Sequence edits to a minibinder against the sulfur carrier protein ThiS

Target, ThiS from Calderihabitans maritimus (possibly one domain of it): MKVTVNGKVVELRQGMTVLEYLREKKVNPDGVIVVYNSDVLNREDWDATVLKEEDTVEILTMMGGG
Binder, starting design, 91 residues: QRERRALAFLLSLVMVVLRLMEREVKSPEDRRISKKTVKKFMRLARKLYDSSDGSGISEPEFRRLQAVLEEAANSGESFEELKRRLRALVQ

The predicted pose of the binder on its target:
Amino acid sequence: MKVTVNGKVVELRQGMTVLEYLREKKVNPDGVIVVYNSDVLNREDWDATVLKEEDTVEILTMMGGG
Amino acid sequence: QRERRALAFLLSLVMVVLRLMEREVKSPEDRRISKKTVKKFMRLARKLYDSSDGSGISEPEFRRLQAVLEEAANSGESFEELKRRLRALVQ
């Protein structure tokens, strides 16, 4: 299945969740905001959100902790 | 150092908005941005700002982004013009 992540098309297995994608990419969950199909996806919804053909995901890194 | 963090996050926010808007503007017949599209992305920009909770974007910086988007909604300017104006915010 093809999904666009940060403007780049990637091939993913069927049934992969947003949480699983973030884990495979070793993304720090405390440091990012996820936009799923143009809507902010709350962290509590990551494991229930199954990626589908032609979905878009934007991952914004918060630079920050102070 | 907070100013550097704010600029980096503002850049990320602008780039996400631009990428998503560009996908919507890819309609073959329409090079102008509809008011509906601009309002959608103003709402997204607001959600991203609110979700960042202390990522360091100042209120003036966020209001400049809002102003650019609001002007686009009112003027009917092209996506290329809007893209130039948004990129200027982060330079």
């Amino acid at each position: 299945m093809k999904v666009t992540v940060n403007g780049k098309v990637v091939e993913l297995r069927q049934g992969m969740t947003v949480l699983e994608y973030l884990r495979e990419k070793k993304v720090n969950p405390d440091g990012v905001i996820v936009v799923y199909n143009s809507d902010v996806l709350n962290r509590e919804d990551w494991d229930a959100t199954v990626l589908k053909e032609e979905d878009t995901v934007e991952i914004l890194t918060m630079m920050g902790g102070g | 150092q907070r100013e550097r963090r704010a600029l980096a996050f503002l850049l990320s926010l602008v780039m996400v908005v631009l990428r998503l808007m560009e996908r919507e503007v890819k309609s073959p017949e329409d090079r102008r941005i509809s008011k509906k599209t601009v309002k959608k992305f103003m709402r997204l920009a607001r959600k991203l700002y609110d979700s960042s909770d202390g990522s360091g974007i100042s209120e003036p910086e966020f209001r400049r982004l809002q102003a650019v988007l609001e002007e686009a909604a009112n003027s009917g300017e092209s996506f290329e013009e809007l893209k130039r104006r948004l990129r200027a915010l982060v330079q």

ThiS carries sulfur for the synthesis of the thiazole part of thiamine. Every structure and every binding outcome described here was computed; nothing was measured in a laboratory.

The modelled site on the target combined a greasy strand surface (I33, V35, L60) with nearby loops that supplied S38, D39, V40, M62 and M63. Polar and charged groups lay at its edges, among them N6, T56, E58 and T61. The binder covered it with two helices. From helix 1, F9 lay against I33, L60 and M62, V16 against E58 and L60, L20 against S38 and E58, and R23 against T56, while R19 touched N6 and formed a salt bridge with E58. From helix 2, L44 met V35, L48 met L60, S51 met I33, and K47 met V40 and paired with D39. Each trial below was built on the running best, which at first was the starting design.

Trial 1 was L20A + K40F. On helix 1, L20 rested against the target's S38 and E58; on helix 2, K40 made only slight contact with S38. The double edit was probably far looser than the running best, which stayed in place. No trustworthy placement came out of the model, so new contacts could not be read. Alanine's smaller side chain may have left a gap, but the trial could not separate the two edits.

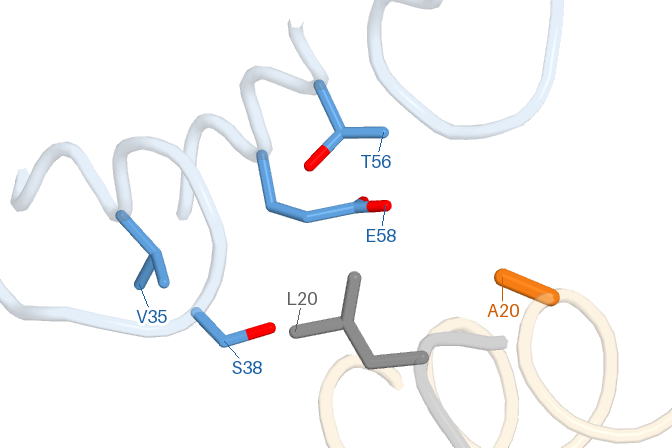
Close-up of L20A laid onto the earlier design's pose, with the old side chain in gray, the new one in orange and target residues V35, S38, T56 and E58 in blue. Here and below, any dashes link polar atoms that lie close in one sampled model; some don't hold up in repeat predictions, and the text doesn't count them.

Trial 2 was L48E. L48, on helix 2, sat against the target's L60. The binder's predicted grip on the target was greatly loosened by this edit, and the running best was kept. The model could not settle on a pose. A negative charge probably suited the greasy surface around L60 poorly.

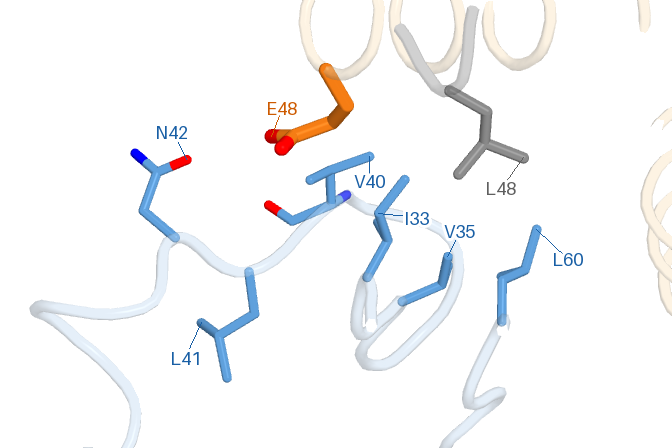
Close-up of L48E laid onto the earlier design's pose, with target residues I33, V35, V40, L41, N42 and L60.

Trial 3 was S12Q. S12, on helix 1, only grazed the target's L60. When introduced into this binder, the edit was predicted to improve binding by a large margin, and it became the running best. Q12 lay firmly against L60, and its side chain formed a hydrogen bond to the backbone of the target's T61. The longer polar side chain probably gained on both counts, and as a single edit it can be credited with the change.

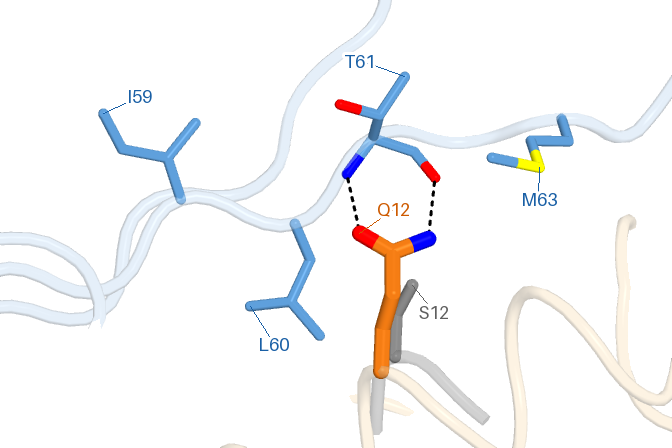
Close-up of S12Q, with target residues I59, L60, T61 and M63.

Trial 4 was R46Q. R46, on helix 2, had no lasting contact with the target. The edit was probably indistinguishable from the running best and was not carried forward. Q46 touched nothing on the target either, which probably explains why the loss of a positive charge mattered so little.

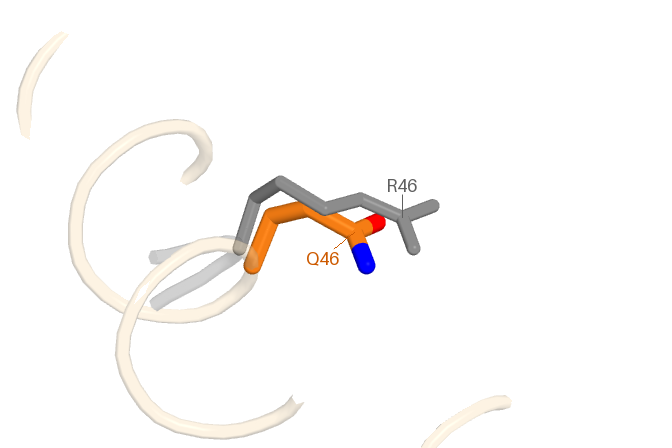
Close-up of R46Q, where no target residue is close enough to be drawn.

Trial 5 was V16H. V16, on helix 1, was set against the target's E58 and L60. The binder's predicted grip was greatly loosened, and the running best stood. Its new contacts could not be read, for want of a reliable pose. Histidine is larger and more polar than valine, and probably fitted less well beside L60.

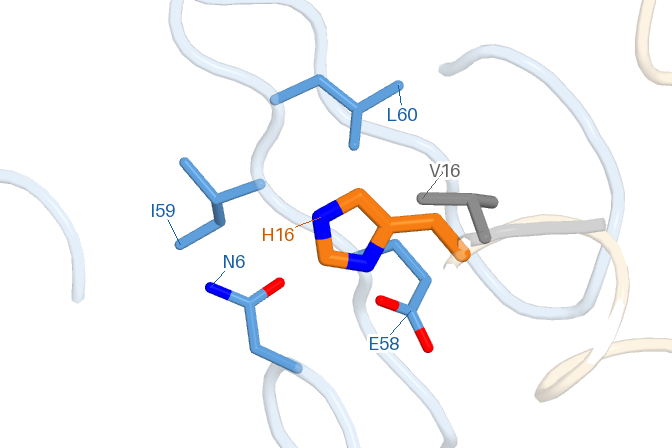
Close-up of V16H, with target residues N6, E58, I59 and L60.

Trial 6 was R23F + K40R. R23, on helix 1, lay along the target's T56, and K40 again only brushed S38. When introduced into this binder, the pair was predicted to impair binding severely, and it was dropped. The complex was not modelled with confidence. R23F removed a positive charge from a polar edge of the site, which may have hurt, whereas K40R kept its charge; the share of each edit remained unknown.

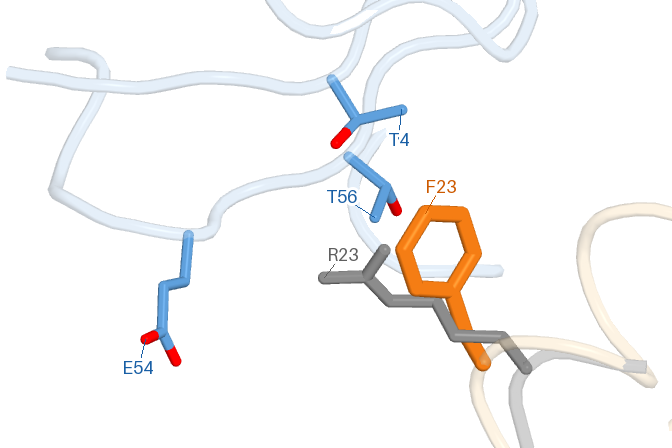
Close-up of R23F, with target residues T4, E54 and T56.

Trial 7 was K40H + K47L. K40 had its slight contact with the target's S38, and K47, also on helix 2, lay against V40. The pair was probably far looser than the running best, which was retained. Again the predicted pose was too uncertain to interpret. Leucine might have been expected to suit V40, so that contact does not explain the result; the loss of positive charge near D39 is one possibility.

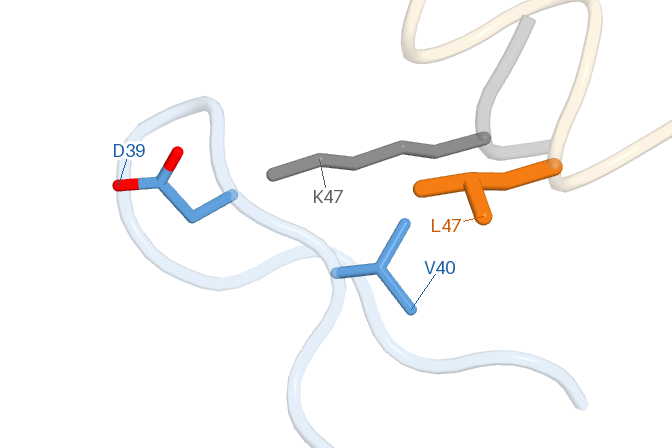
Close-up of K47L, with target residues D39 and V40.

Trial 8 was F41L. F41, on helix 2, made only a faint contact with the target's S38. The binder's predicted grip was greatly loosened by this edit, and the running best did not change. No dependable pose was obtained. So faint a contact does not account for so large a loss; leucine is also greasy, but it lacks the aromatic ring.

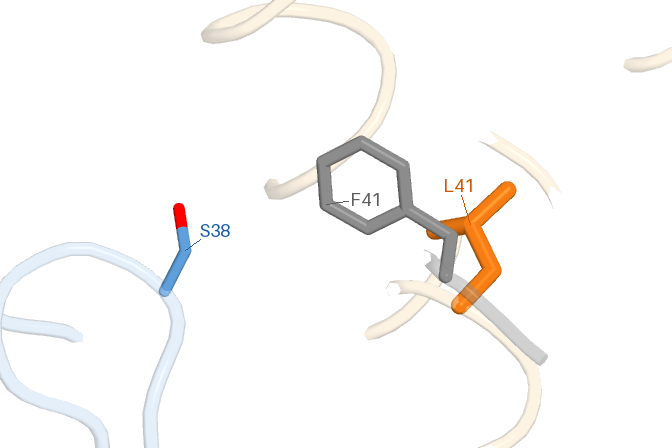
Close-up of F41L laid onto the earlier design's pose, with target residue S38.

Trial 9 was Q12N + L13F. Q12 held L60 and the backbone of T61 on the target, while its neighbor L13 only skimmed L60. When introduced into this binder, the pair was predicted to impair binding severely, and it was not adopted. The model left the arrangement unresolved. Asparagine is shorter than glutamine and may not have reached as far, but the bulkier F13 could equally have been at fault.

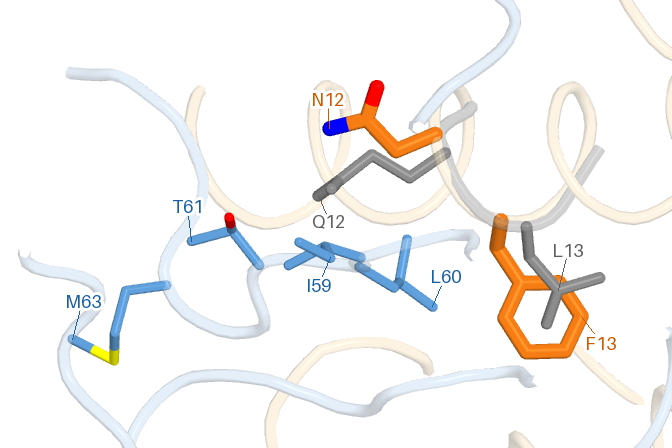
Close-up of Q12N and L13F, with target residues I59, L60, T61 and M63.

Trial 10 was Q12E + L44R. Q12 had the same two contacts, and L44, on helix 2, sat against the target's V35. The pair was probably far looser than the running best, which remained. No pose could be relied on. Each edit placed a charge where a neutral side chain had met a greasy target residue, a likely cost, though not one that could be assigned to either edit.

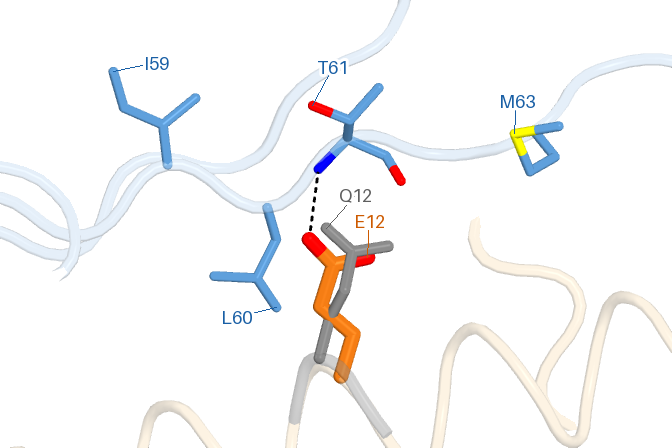
Close-up of Q12E, with target residues I59, L60, T61 and M63.

Trial 11 was A8V + L13I. Both residues were on helix 1, where A8 grazed the target's M63 and L13 grazed L60. The binder's predicted grip was kept about as it was, and the edits were not carried forward. V8 lost its faint contact, I13 kept its own, and F9 gained one with T61. Both edits exchanged one greasy side chain for another at the margin of the site, which probably explains the small effect.

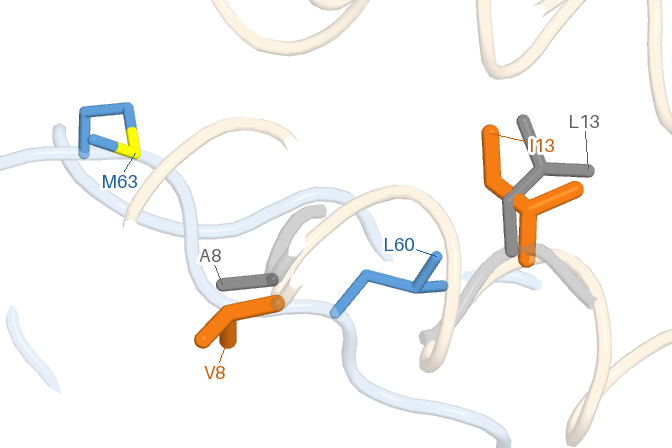
Close-up of L13I and A8V, with target residues L60 and M63.

Trial 12 was Q1S + S51V. Q1, in the loop before helix 1, did not touch the target; S51, on helix 2, met I33. When introduced into this binder, the pair was predicted to improve binding plainly, and it became the running best. S1 still touched nothing, and V51 stayed against I33, while L48 gained V40 and S52 gained M62. A greasier side chain probably suited I33 better, though the two edits were never tested apart.

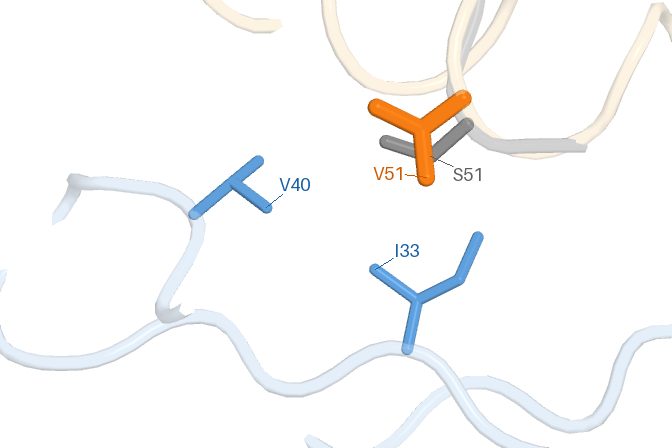
Close-up of S51V, with target residues I33 and V40.

Trial 13 was R5K + S52R. R5, on helix 1, lightly touched the target's M63 and G64, and S52, on helix 2, rested on M62. The pair was probably far looser than the running best, which was kept. Both positions held their contacts, but L48 lost V40. A large charged side chain beside M62 may have been unwelcome, though R5K cannot be ruled out as a contributor.

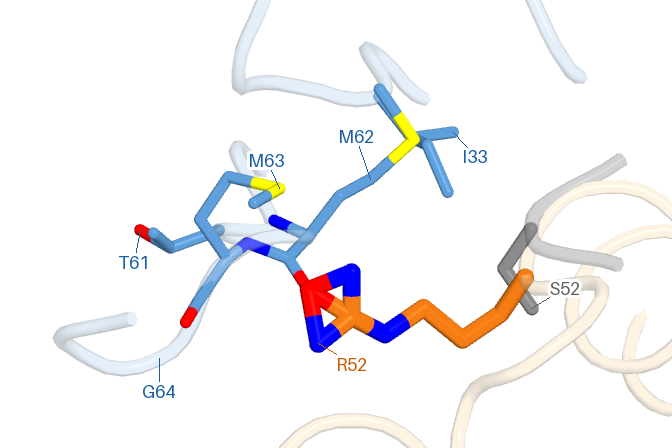
Close-up of S52R, with target residues I33, T61, M62, M63 and G64.

Trial 14 was K47R. K47 lay against the target's V40. The binder's predicted grip was kept about as it was, and lysine stayed. R47 held V40 and added a hydrogen bond to N42, with no visible benefit. The positive charge was preserved, which probably explains the even result.

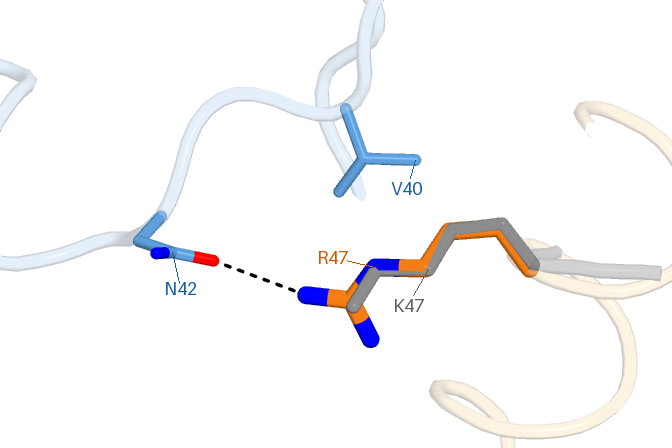
Close-up of K47R, with target residues V40 and N42.

Trial 15 was L48I + S52A. L48 touched the target's V40 and L60, and S52 touched M62. When introduced into this binder, the pair was predicted to improve binding plainly, and it became the running best. I48 now met V35 instead, A52 stayed on M62, and L44 gained S38. Losing a polar group beside M62 probably helped, but the contacts do not show how much each edit gave.

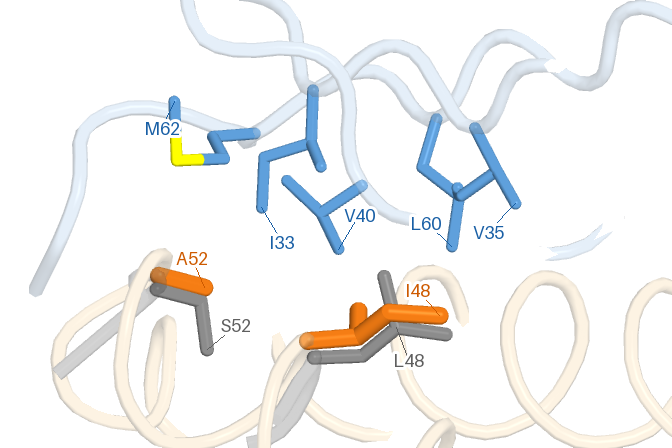
Close-up of L48I and S52A, with target residues I33, V35, V40, L60 and M62.

Trial 16 was M42I + N74D. M42, on helix 2, and N74, on helix 3, had no lasting contact with the target. The pair was probably indistinguishable from the running best and was not carried forward. Neither new residue reached the target, in keeping with the flat result.

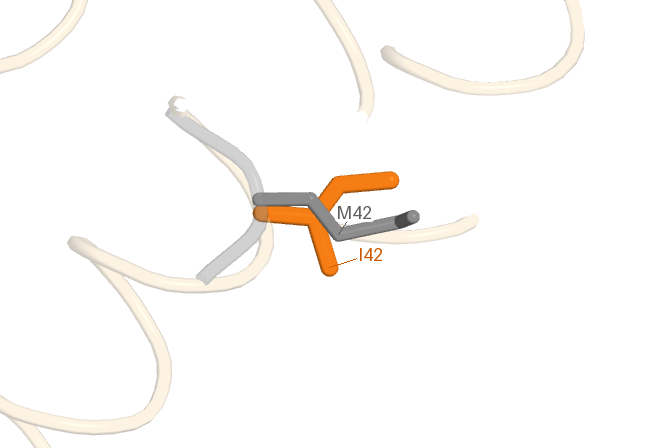
Close-up of M42I, where no target residue is close enough to be drawn.

Trial 17 was F41H. F41 still made its faint contact with the target's S38. The binder's predicted grip was plainly loosened, and phenylalanine was kept. H41 lost that contact. Histidine is aromatic but more polar, so a ring alone was probably not enough, though the contacts explain little here.

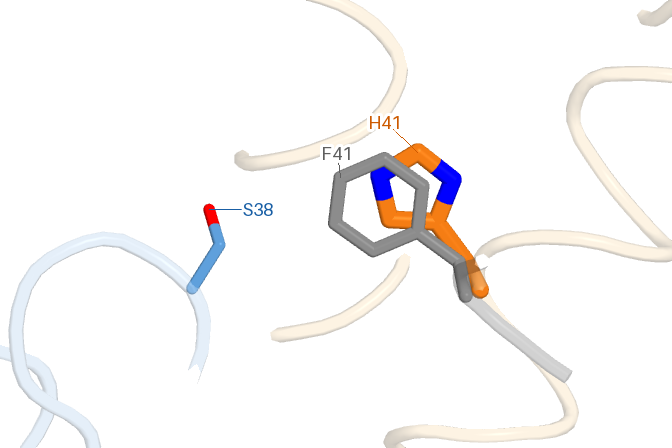
Close-up of F41H, with target residue S38.

Trial 18 was Q12V + R19Q. Q12 held L60 and the backbone of T61 on the target; R19 touched N6 and formed the salt bridge with E58. When introduced into this binder, the pair was predicted to impair binding severely, and the running best stood. No pose was firm enough to read. V12 could not form the side-chain hydrogen bond, and Q19 had no charge to pair with E58; either loss may have mattered.

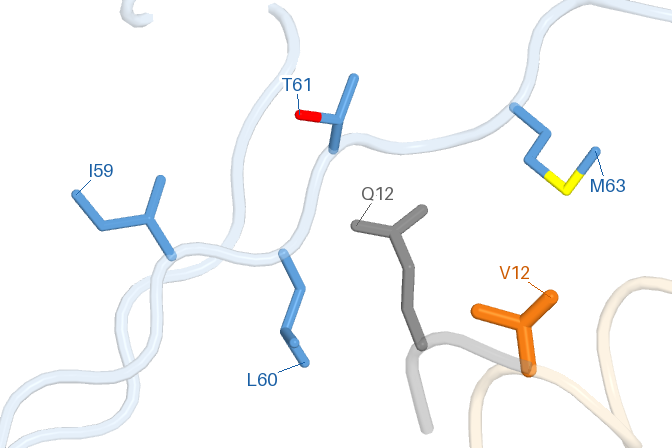
Close-up of Q12V, with target residues I59, L60, T61 and M63.

The overall best was therefore the design from trial 15, which carried Q1S, S12Q, L48I, S51V and S52A. It was predicted to bind far better than the starting design, with a confidently modelled interface.

Binder, final design: SRERRALAFLLQLVMVVLRLMEREVKSPEDRRISKKTVKKFMRLARKIYDVADGSGISEPEFRRLQAVLEEAANSGESFEELKRRLRALVQ

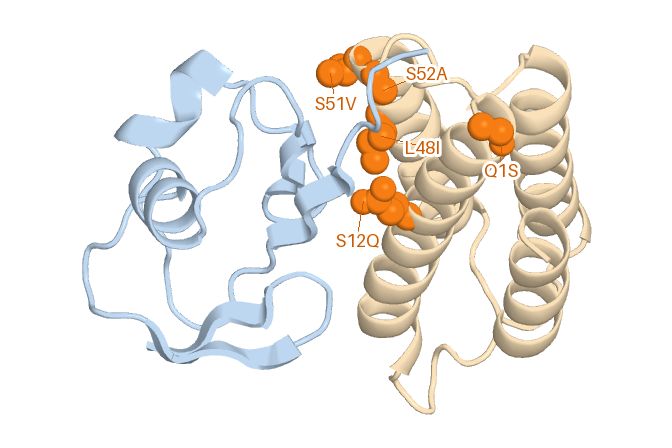
The whole final complex, with the target in pale blue, the binder in pale orange and the side chains that differ from the start as orange spheres.

For this target, the predictions favored a greasy center with selected polar contacts around it. On helix 1, the clearest lesson was glutamine at position 12, which gained on its own by covering L60 and bonding to the backbone of T61; asparagine, glutamic acid and valine there all fared far worse, though always beside a second edit. Valine was favored over histidine at position 16. L20, R19 and R23 are best kept, with less certainty, since each was changed only as part of a losing pair. On helix 2, position 48 called for a greasy side chain and did not tolerate glutamic acid. Small greasy residues at 51 and 52, against I33 and M62, appeared in improved designs, while arginine at 52 appeared in a poor one, all in pairs. L44 probably belongs with this greasy group. Position 47 accepted either lysine or arginine, which suggests keeping a positive charge there. F41 was worth keeping although its contact was slight, and K40 changed only in losing pairs, so its role remains open. The main things to avoid were charges set against the greasy strands and losses of bulk or charge at the contacting positions; edits at 42, 46 and 74, away from the target, changed little.